The starting design is an 88-residue minibinder that lays its second and fourth helices across strands and loops of the acyl-coenzyme A thioesterase THEM4 from Actinomycetota, shown here as what may be a single domain.

Target sequence: MKVLDNAQWGFESNCFVCERANPQGLRVPFAHDEARHVVVATFSLGPEFSGAPNFVHGGIVSAILDEAMAWAAIAIGGAFAVTSELSVRFERPVRVDRSYRVEAALLDTDTTAIHAEASIVDAKDRVCATATSTLVPLNATQAADATGTEVVGADGAFLRPTRT

Starting design: NLFKLAEKNFSSFERQFFRPLLNTYELLKEKIEKKEKKGGENLEEKKKEAEELKKFLKEFIEKVKKGEKIDFKKADKVFFKAMEVLFQ

Predicted structure:
């Protein structure tokens, strides 16, 4: 299992979902389970992230799912990409101060987009939320615009070619 | 419960490392209980990991109470090992 963080890309991250140093964020620590080809994390959130008092806000649940799928695009798909579409289905409440896990995987991709799926599951293995997304790989110019610096990594293979 | 204890008594930086450990421990306990009733693979490894994680959580709490420094590099190693065992 391999730890996922932004330190290796040459920019400083303040990501609301995953960045451990952001004191106002969710601080969800993601990892790549290479054997299963999934991105995983465990989390529990306090009442400061609630909608209804006992429930984590649905928008916060959505942000965790979106981030997991974005990490799947990076770790599994080899692409620095941004979400163009996000669809979330809520099936069971995610409660404050309860323990959950999230998993994300890639679906079949085409030449222009990455498709991903994710789910949040409670301690009793009951599905609480599911999501799908479409992610669009960035080229070097787009990635530099998004991060404020040149994004580095695996020989630039991480970034979509500027042509096509 | 221990989530509320941490919210009330730990710094933001301490919570950053404590909550992932506690989350994973709670999930691991539930997984063990389910496997004891219904069977399943890796039960012995999960039990061993749960005991190690529980011990580390207790040490973490005691160090915070005493105002002692936490070994956060070790906390991360313990956390990711526990996640690996949980997802097996």
């Amino acid at each position: 299992m391999k730890v996922l963080d932004n330190a290796q890309w040459g920019f400083e991250s303040n990501c609301f979902v995953c960045e451990r140093a952001n004191p106002q964020g969710l601080r969800v620590p993601f990892a790549h389970d290479e054997a299963r080809h999934v991105v995983v994390a465990t989390f529990s959130l306090g009442p400061e992230f609630s909608g209804a008092p006992n429930f984590v806000h649905g928008g916060i649940v959505s942000a965790i799912l979106d981030e997991a799928m974005a990490w799947a695009a990076i770790a599994i798909g080899g692409a620095f990409a941004v979400t163009s579409e996000l669809s979330v289905r809520f099936e069971r409440p995610v409660r404050v101060d309860r323990s959950y896990r999230v998993e994300a995987a890639l679906l079949d991709t085409d030449t222009t987009a990455i498709h991903a799926e994710a789910s949040i599951v409670d301690a009793k293995d009951r599905v609480c939320a599911t999501a799908t997304s479409t992610l669009v790989p960035l080229n070097a110019t787009q990635a530099a615009d998004a991060t404020g610096t040149e994004v580095v990594g695996a020989d630039g293979a991480f970034l979509r070619p500027t042509r096509t | 419960n221990l989530f509320k204890l941490a919210e009330k008594n730990f710094s933001s930086f301490e919570r950053q490392f404590f909550r992932p450990l506690l989350n994973t421990y709670e999930l691991l306990k539930e997984k063990i209980e389910k496997k004891e009733k219904k069977g399943g693979e890796n039960l012995e490894e999960k039990k061993k990991e749960a005991e190690e994680l529980k011990k580390f959580l207790k040490e973490f709490i005691e160090k915070v109470k005493k105002g002692e420094k936490i070994d956060f590099k070790k906390a991360d190693k313990v956390f990711f090992k526990a996640m690996e065992v949980l997802f097996q």

Along helix 2, Gln16 meets the target's Arg20 and Arg27, Asn23 and Thr24 lie against its Thr42–Ser44 stretch, and Leu27 rests among its Thr42, Ser99, Tyr100 and Ala123. Helix 4 brings Phe79, Phe80, Met83 and Phe87 onto a patch that includes the target's Met1, Val3, Pro29 and Val40. All structures and effects described here come from computation, and none has been measured. Each candidate carries replacements in the binder and is compared with the reference, the best design up to that point.

With Leu27→Thr, the first candidate is predicted to bind much more weakly. No reliable pose emerges. Threonine is shorter and more polar than leucine, and probably cannot cover the surface between the target's Thr42 and Ala123.

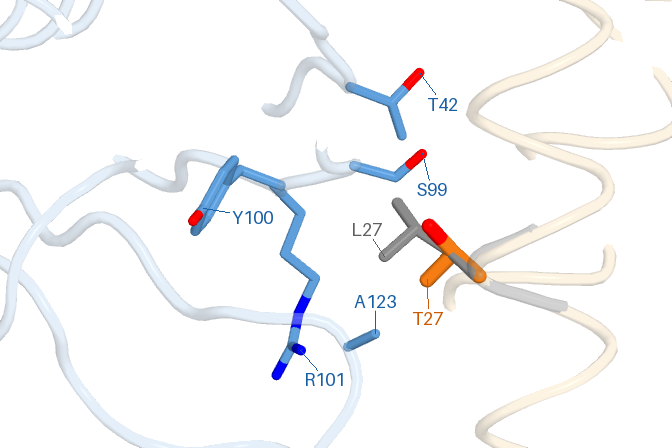
Leu27→Thr overlaid on the reference pose near target Thr42, Ser99, Tyr100, Arg101 and Ala123, with the old side chain gray, the new one orange and target residues blue. Each close-up shows one of several predicted models, with close polar atoms joined by dashes; the text counts only contacts that most of the models share.

Combining Gln16→Ser with Leu27→Phe gives much tighter predicted binding, and this candidate becomes the reference. Ser16 keeps a backbone hydrogen bond to the target's Arg20 but loses glutamine's side-chain bond. Phe27 leaves the target's Thr42 and extends to Arg101 and Asp122 while retaining Ser99, Tyr100 and Ala123. The broad ring plausibly fills this site better, although this comparison cannot separate the two replacements.

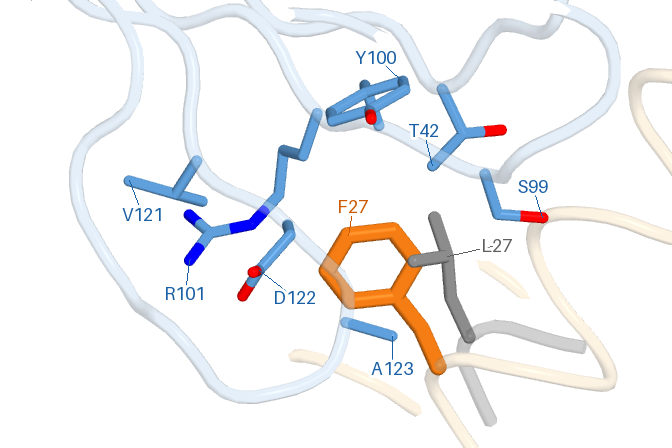
Leu27→Phe among target Thr42, Ser99–Arg101 and Val121–Ala123.

Reverting through Phe27→Leu, with Ser16 retained, is predicted to weaken binding. Leucine regains the target's Thr42 but loses Tyr100, Arg101 and Asp122. The ring therefore contributes in its own right, and it stays.

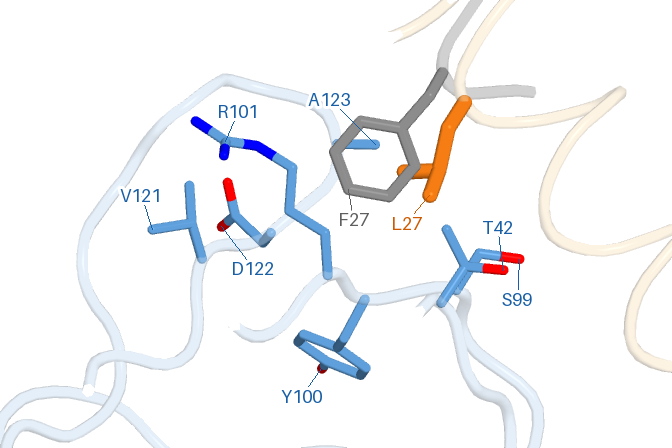
Phe27→Leu among target Thr42, Ser99–Arg101 and Val121–Ala123.

A candidate bearing Lys4→Leu and Glu30→Leu is expected to bind more weakly. Leu4, in helix 1, touches the target's Asp97 but cannot make lysine's hydrogen bond to that backbone. Leu30 adds packing against the target's Lys124, yet removes a negative charge beside it. Either loss of polarity could be responsible.

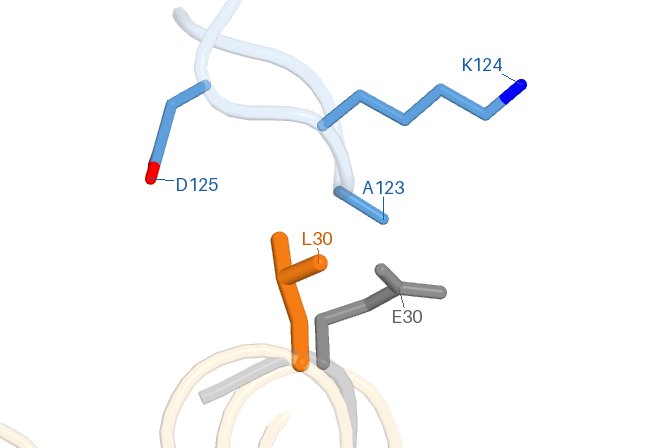
Glu30→Leu beside target Ala123, Lys124 and Asp125.

Glu26→Arg sharply weakens predicted binding and leaves the pose uncertain. Glutamate both touches and hydrogen-bonds to the target's Ser99. The longer, positive arginine presumably cannot reproduce that fit, even with the target's acidic Asp97 nearby.

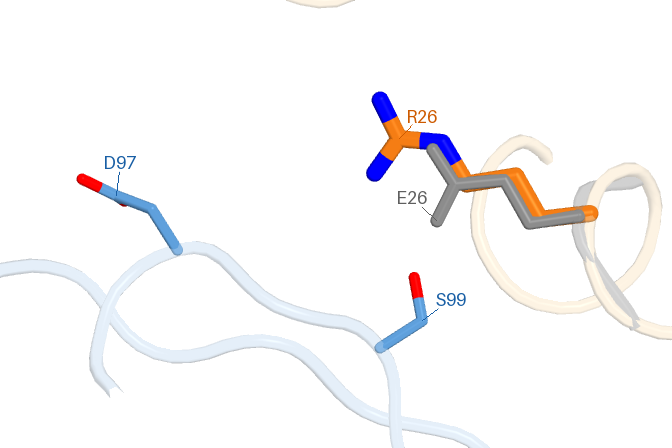
Glu26→Arg near target Asp97 and Ser99.

At the end of helix 4, Phe87→Met yields a candidate predicted to bind more tightly, which takes over as the reference. Methionine keeps the ring's packing on the target's Met1 and Arg101, gives up Val40 and forms a backbone hydrogen bond with Arg36. The binder's Met83 also gains contact with the target's Thr42, suggesting that a flexible side chain lets the helix settle more closely.

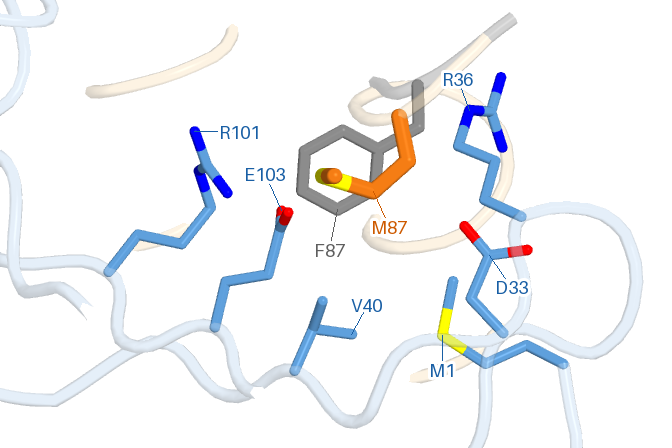
Phe87→Met among target Met1, Asp33, Arg36, Val40, Arg101 and Glu103.

Gln88→Ala leaves predicted binding essentially unchanged and is not adopted. Both versions of this terminal residue merely graze the target's Arg36, so there seems little to gain or lose.

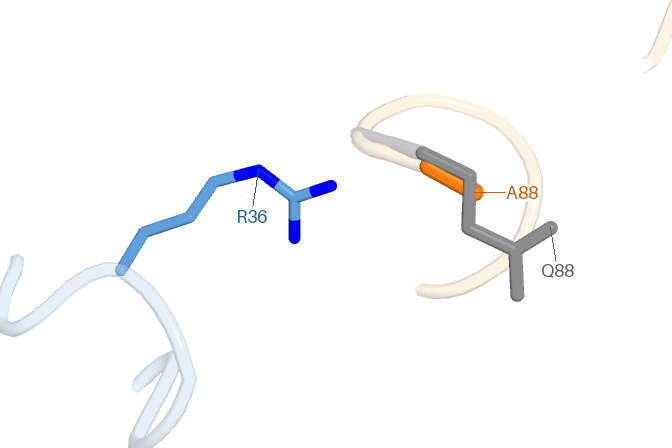
Gln88→Ala near target Arg36.

The candidate with Phe27→Val is predicted to bind far more weakly, and it has no dependable pose. Valine is hydrophobic, but probably too short to span the target's Ser99–Arg101 and Asp122–Ala123 segments as the ring does.

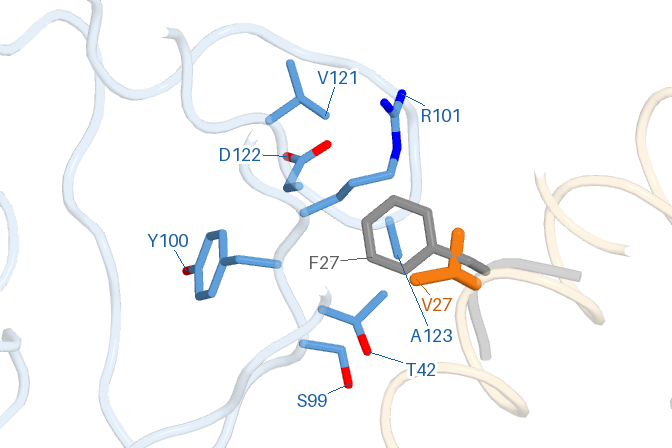
Phe27→Val among target Thr42, Ser99–Arg101 and Val121–Ala123.

Together, Phe27→Thr and Leu86→Ser make modelled binding much weaker. The binder shifts, Thr27 holds no steady contact, and Ser12 loses its hydrogen bonds to the target's Arg27. Position 86 makes no lasting contact before or after, so the missing ring is the likelier cause, though an effect of serine on helix 4 cannot be excluded.

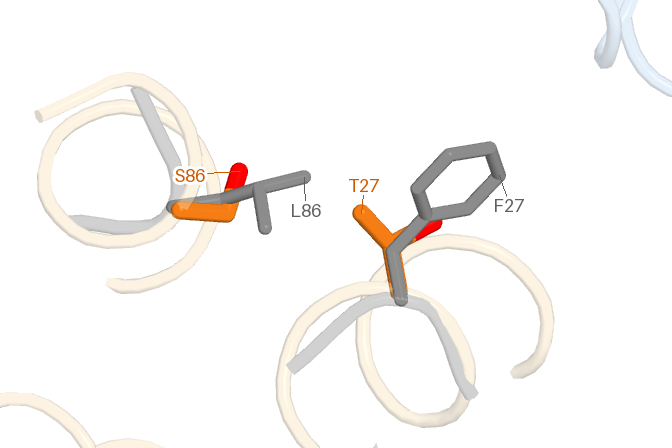
Phe27→Thr and Leu86→Ser, with the old binder laid onto the new pose and no target residue close enough to draw.

Pairing Arg19→Leu with Glu84→Gln produces about the same predicted binding, so the reference stands. Leu19 forfeits a salt bridge to the target's Asp97 and a hydrogen bond to the Ser44 backbone, while Gln84 preserves glutamate's contacts with the target's Met1. The binder's Phe3 now lies against the target's Ser44, Asp97 and Arg98, which may compensate.

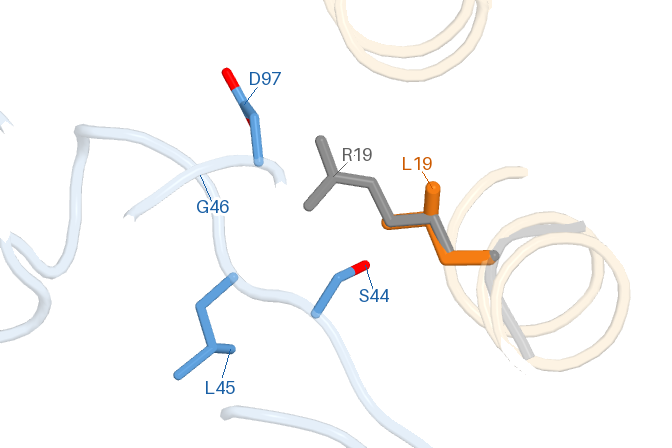
Arg19→Leu near target Ser44, Leu45, Gly46 and Asp97.

With Phe17→Asp and Phe80→Val, the binder is expected to bind much more weakly. Its pose moves, and Asp17 trades packing on the target's Arg20 for a salt bridge to Arg27. Val80 keeps the target's Val3 and reaches Met1, but loses Ala31. The new charge pair apparently cannot make up for removing both rings, whose separate shares remain unknown.

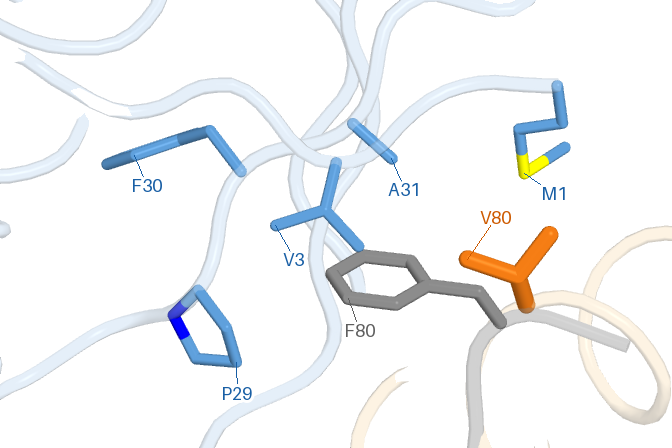
Phe80→Val near target Met1, Val3 and Pro29–Ala31.

Phe27→Gly brings a large drop in predicted binding. The binder can no longer be placed reliably. Glycine offers nothing to the target surface around Tyr100 and Ala123, and its flexibility may also loosen helix 2.

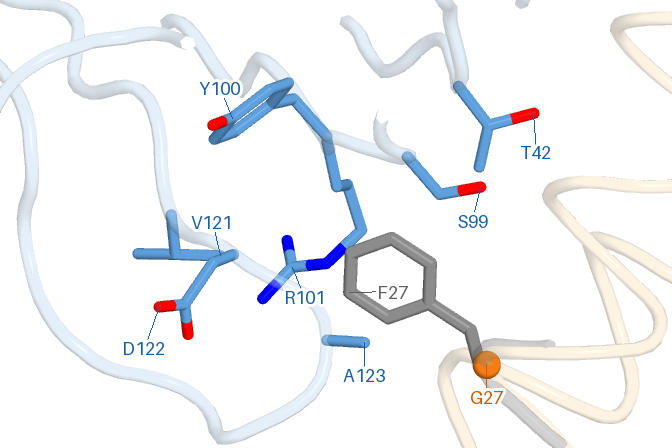
Phe27→Gly overlaid on the reference pose, among target Thr42, Ser99–Arg101 and Val121–Ala123.

For Asn23→Leu, the prediction is much weaker binding, with no trustworthy pose. Asparagine sits against the target's Phe43 and Ser99, hydrogen-bonding to the Phe43 backbone, Ser44 and Ser99. Leucine cannot form these bonds, and its bulkier branched tip may crowd the site.

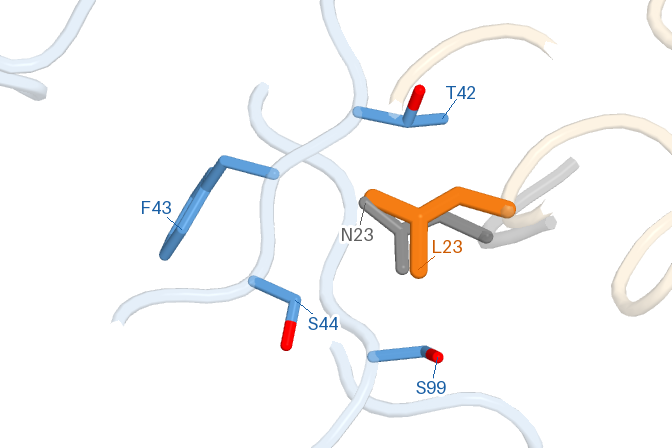
Asn23→Leu among target Thr42, Phe43, Ser44 and Ser99.

The Leu86→Trp candidate is predicted to bind much more weakly. Tryptophan reaches the target's Arg101 from a position that had no steady contact. However, the binder's Ser16 loses its bond to the target's Arg20, and its Lys31 loses the salt bridge to Asp125. The large ring may be nudging helix 2 out of place.

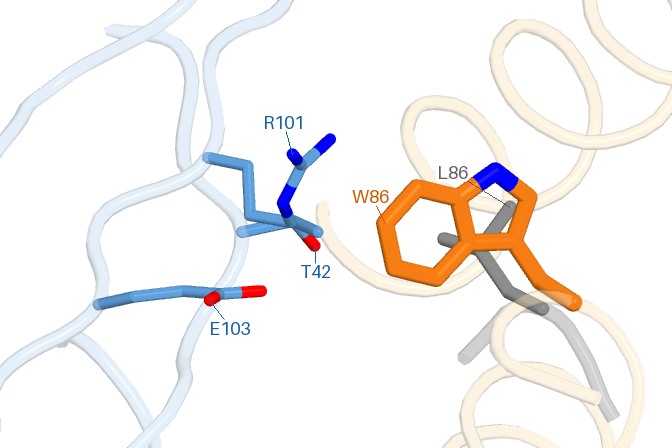
Leu86→Trp near target Thr42, Arg101 and Glu103.

Asn23→Gln with Lys31→Ala also greatly weakens predicted binding. No pose is convincing. Glutamine retains the amide but is longer, perhaps too long for the space beside the target's Phe43 and Ser99, while Ala31 cannot pair with the target's Asp125. Either change could account for the result.

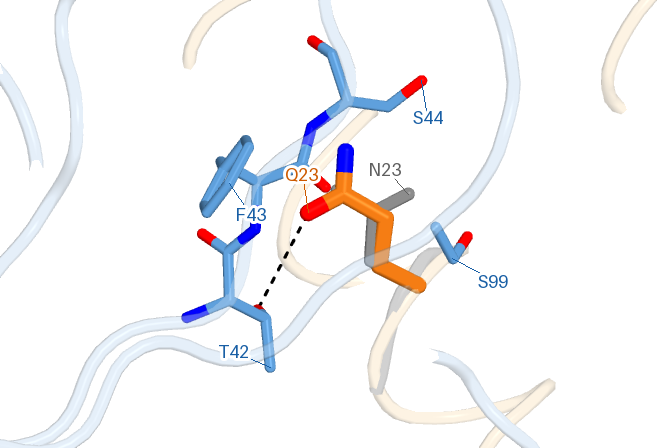
Asn23→Gln among target Thr42, Phe43, Ser44 and Ser99.

When Phe80→Tyr accompanies Leu86→Ile, the candidate is modelled to bind more weakly. Tyr80 covers the target's Val3 and Ala31 as before, and Ile86 still has no steady partner, so the contacts do not explain the decline. A hydroxyl on a nonpolar patch, or isoleucine's poorer fit to a helix, might contribute.

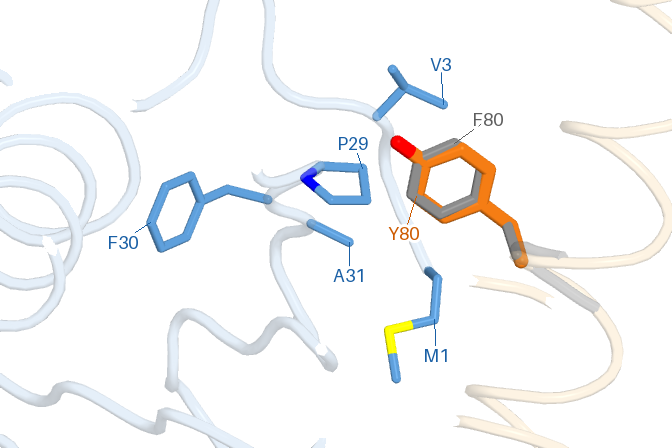
Phe80→Tyr near target Met1, Val3 and Pro29–Ala31.

After Thr24→Gly, predicted binding is far weaker and the pose is unresolved. The replacement removes a hydrogen bond to the target's Thr42 and introduces flexibility in the middle of helix 2, and both probably matter.

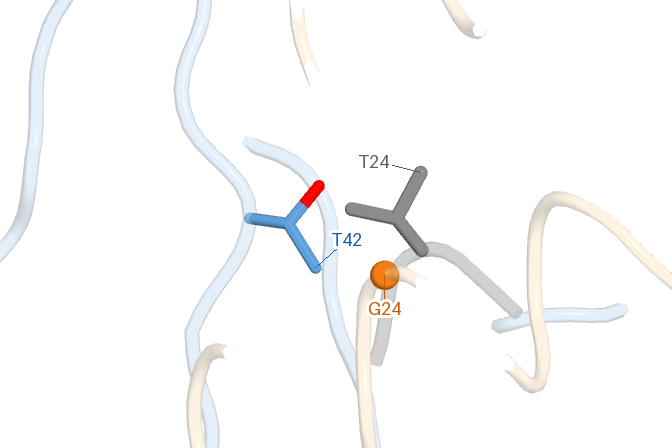
Thr24→Gly beside target Thr42.

The candidate carrying Asn23→Ala is predicted to bind more tightly and becomes the reference. Alanine surrenders asparagine's hydrogen bonds and touches only the target's Ser99, while the binder's Phe13 and Arg19 gain packing on the target's Arg20 and Ser44, respectively. Taken with the leucine and glutamine candidates, this suggests that space matters more here than hydrogen bonding. Alanine's preference for helices may help too.

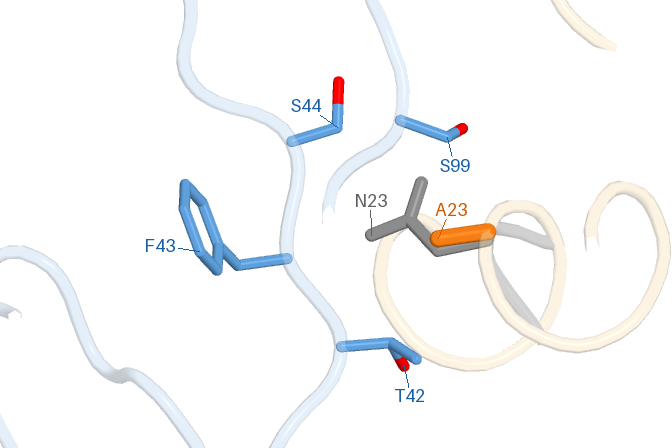
Asn23→Ala among target Thr42, Phe43, Ser44 and Ser99.

The best design overall thus carries Gln16→Ser, Asn23→Ala, Leu27→Phe and Phe87→Met. It is predicted to bind much more tightly than the starting design, and its interface is modelled with confidence.

Final design: NLFKLAEKNFSSFERSFFRPLLATYEFLKEKIEKKEKKGGENLEEKKKEAEELKKFLKEFIEKVKKGEKIDFKKADKVFFKAMEVLMQ

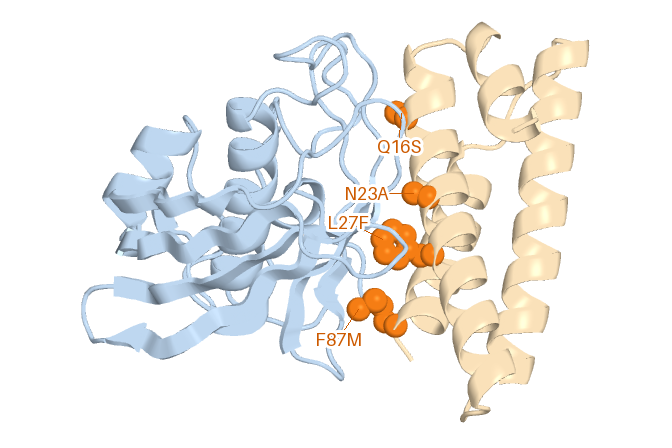
The whole final complex, with the target pale blue, the binder pale orange and side chains that differ from the start as orange spheres.

For this target, the predictions favor an interface centred on the middle of helix 2. Binder position 27 calls for a broad aromatic side chain bridging the target's Ser99–Arg101 and Val121–Ala123 segments, and position 23 for a small one. Thr24 and Glu26 supply hydrogen bonds to the target's Thr42 and Ser99. On helix 4, flexible methionine is preferred at position 87, against the target's Met1 and Arg101. The phenylalanines at binder positions 17 and 80 and the charges at 4, 30 and 31 are worth retaining, though each was replaced only alongside another residue, whereas positions 19, 84 and 88 appear tolerant. The predictions disfavor small side chains at 27, bulky ones at 23, glycine at 24, arginine at 26 and tryptophan at 86.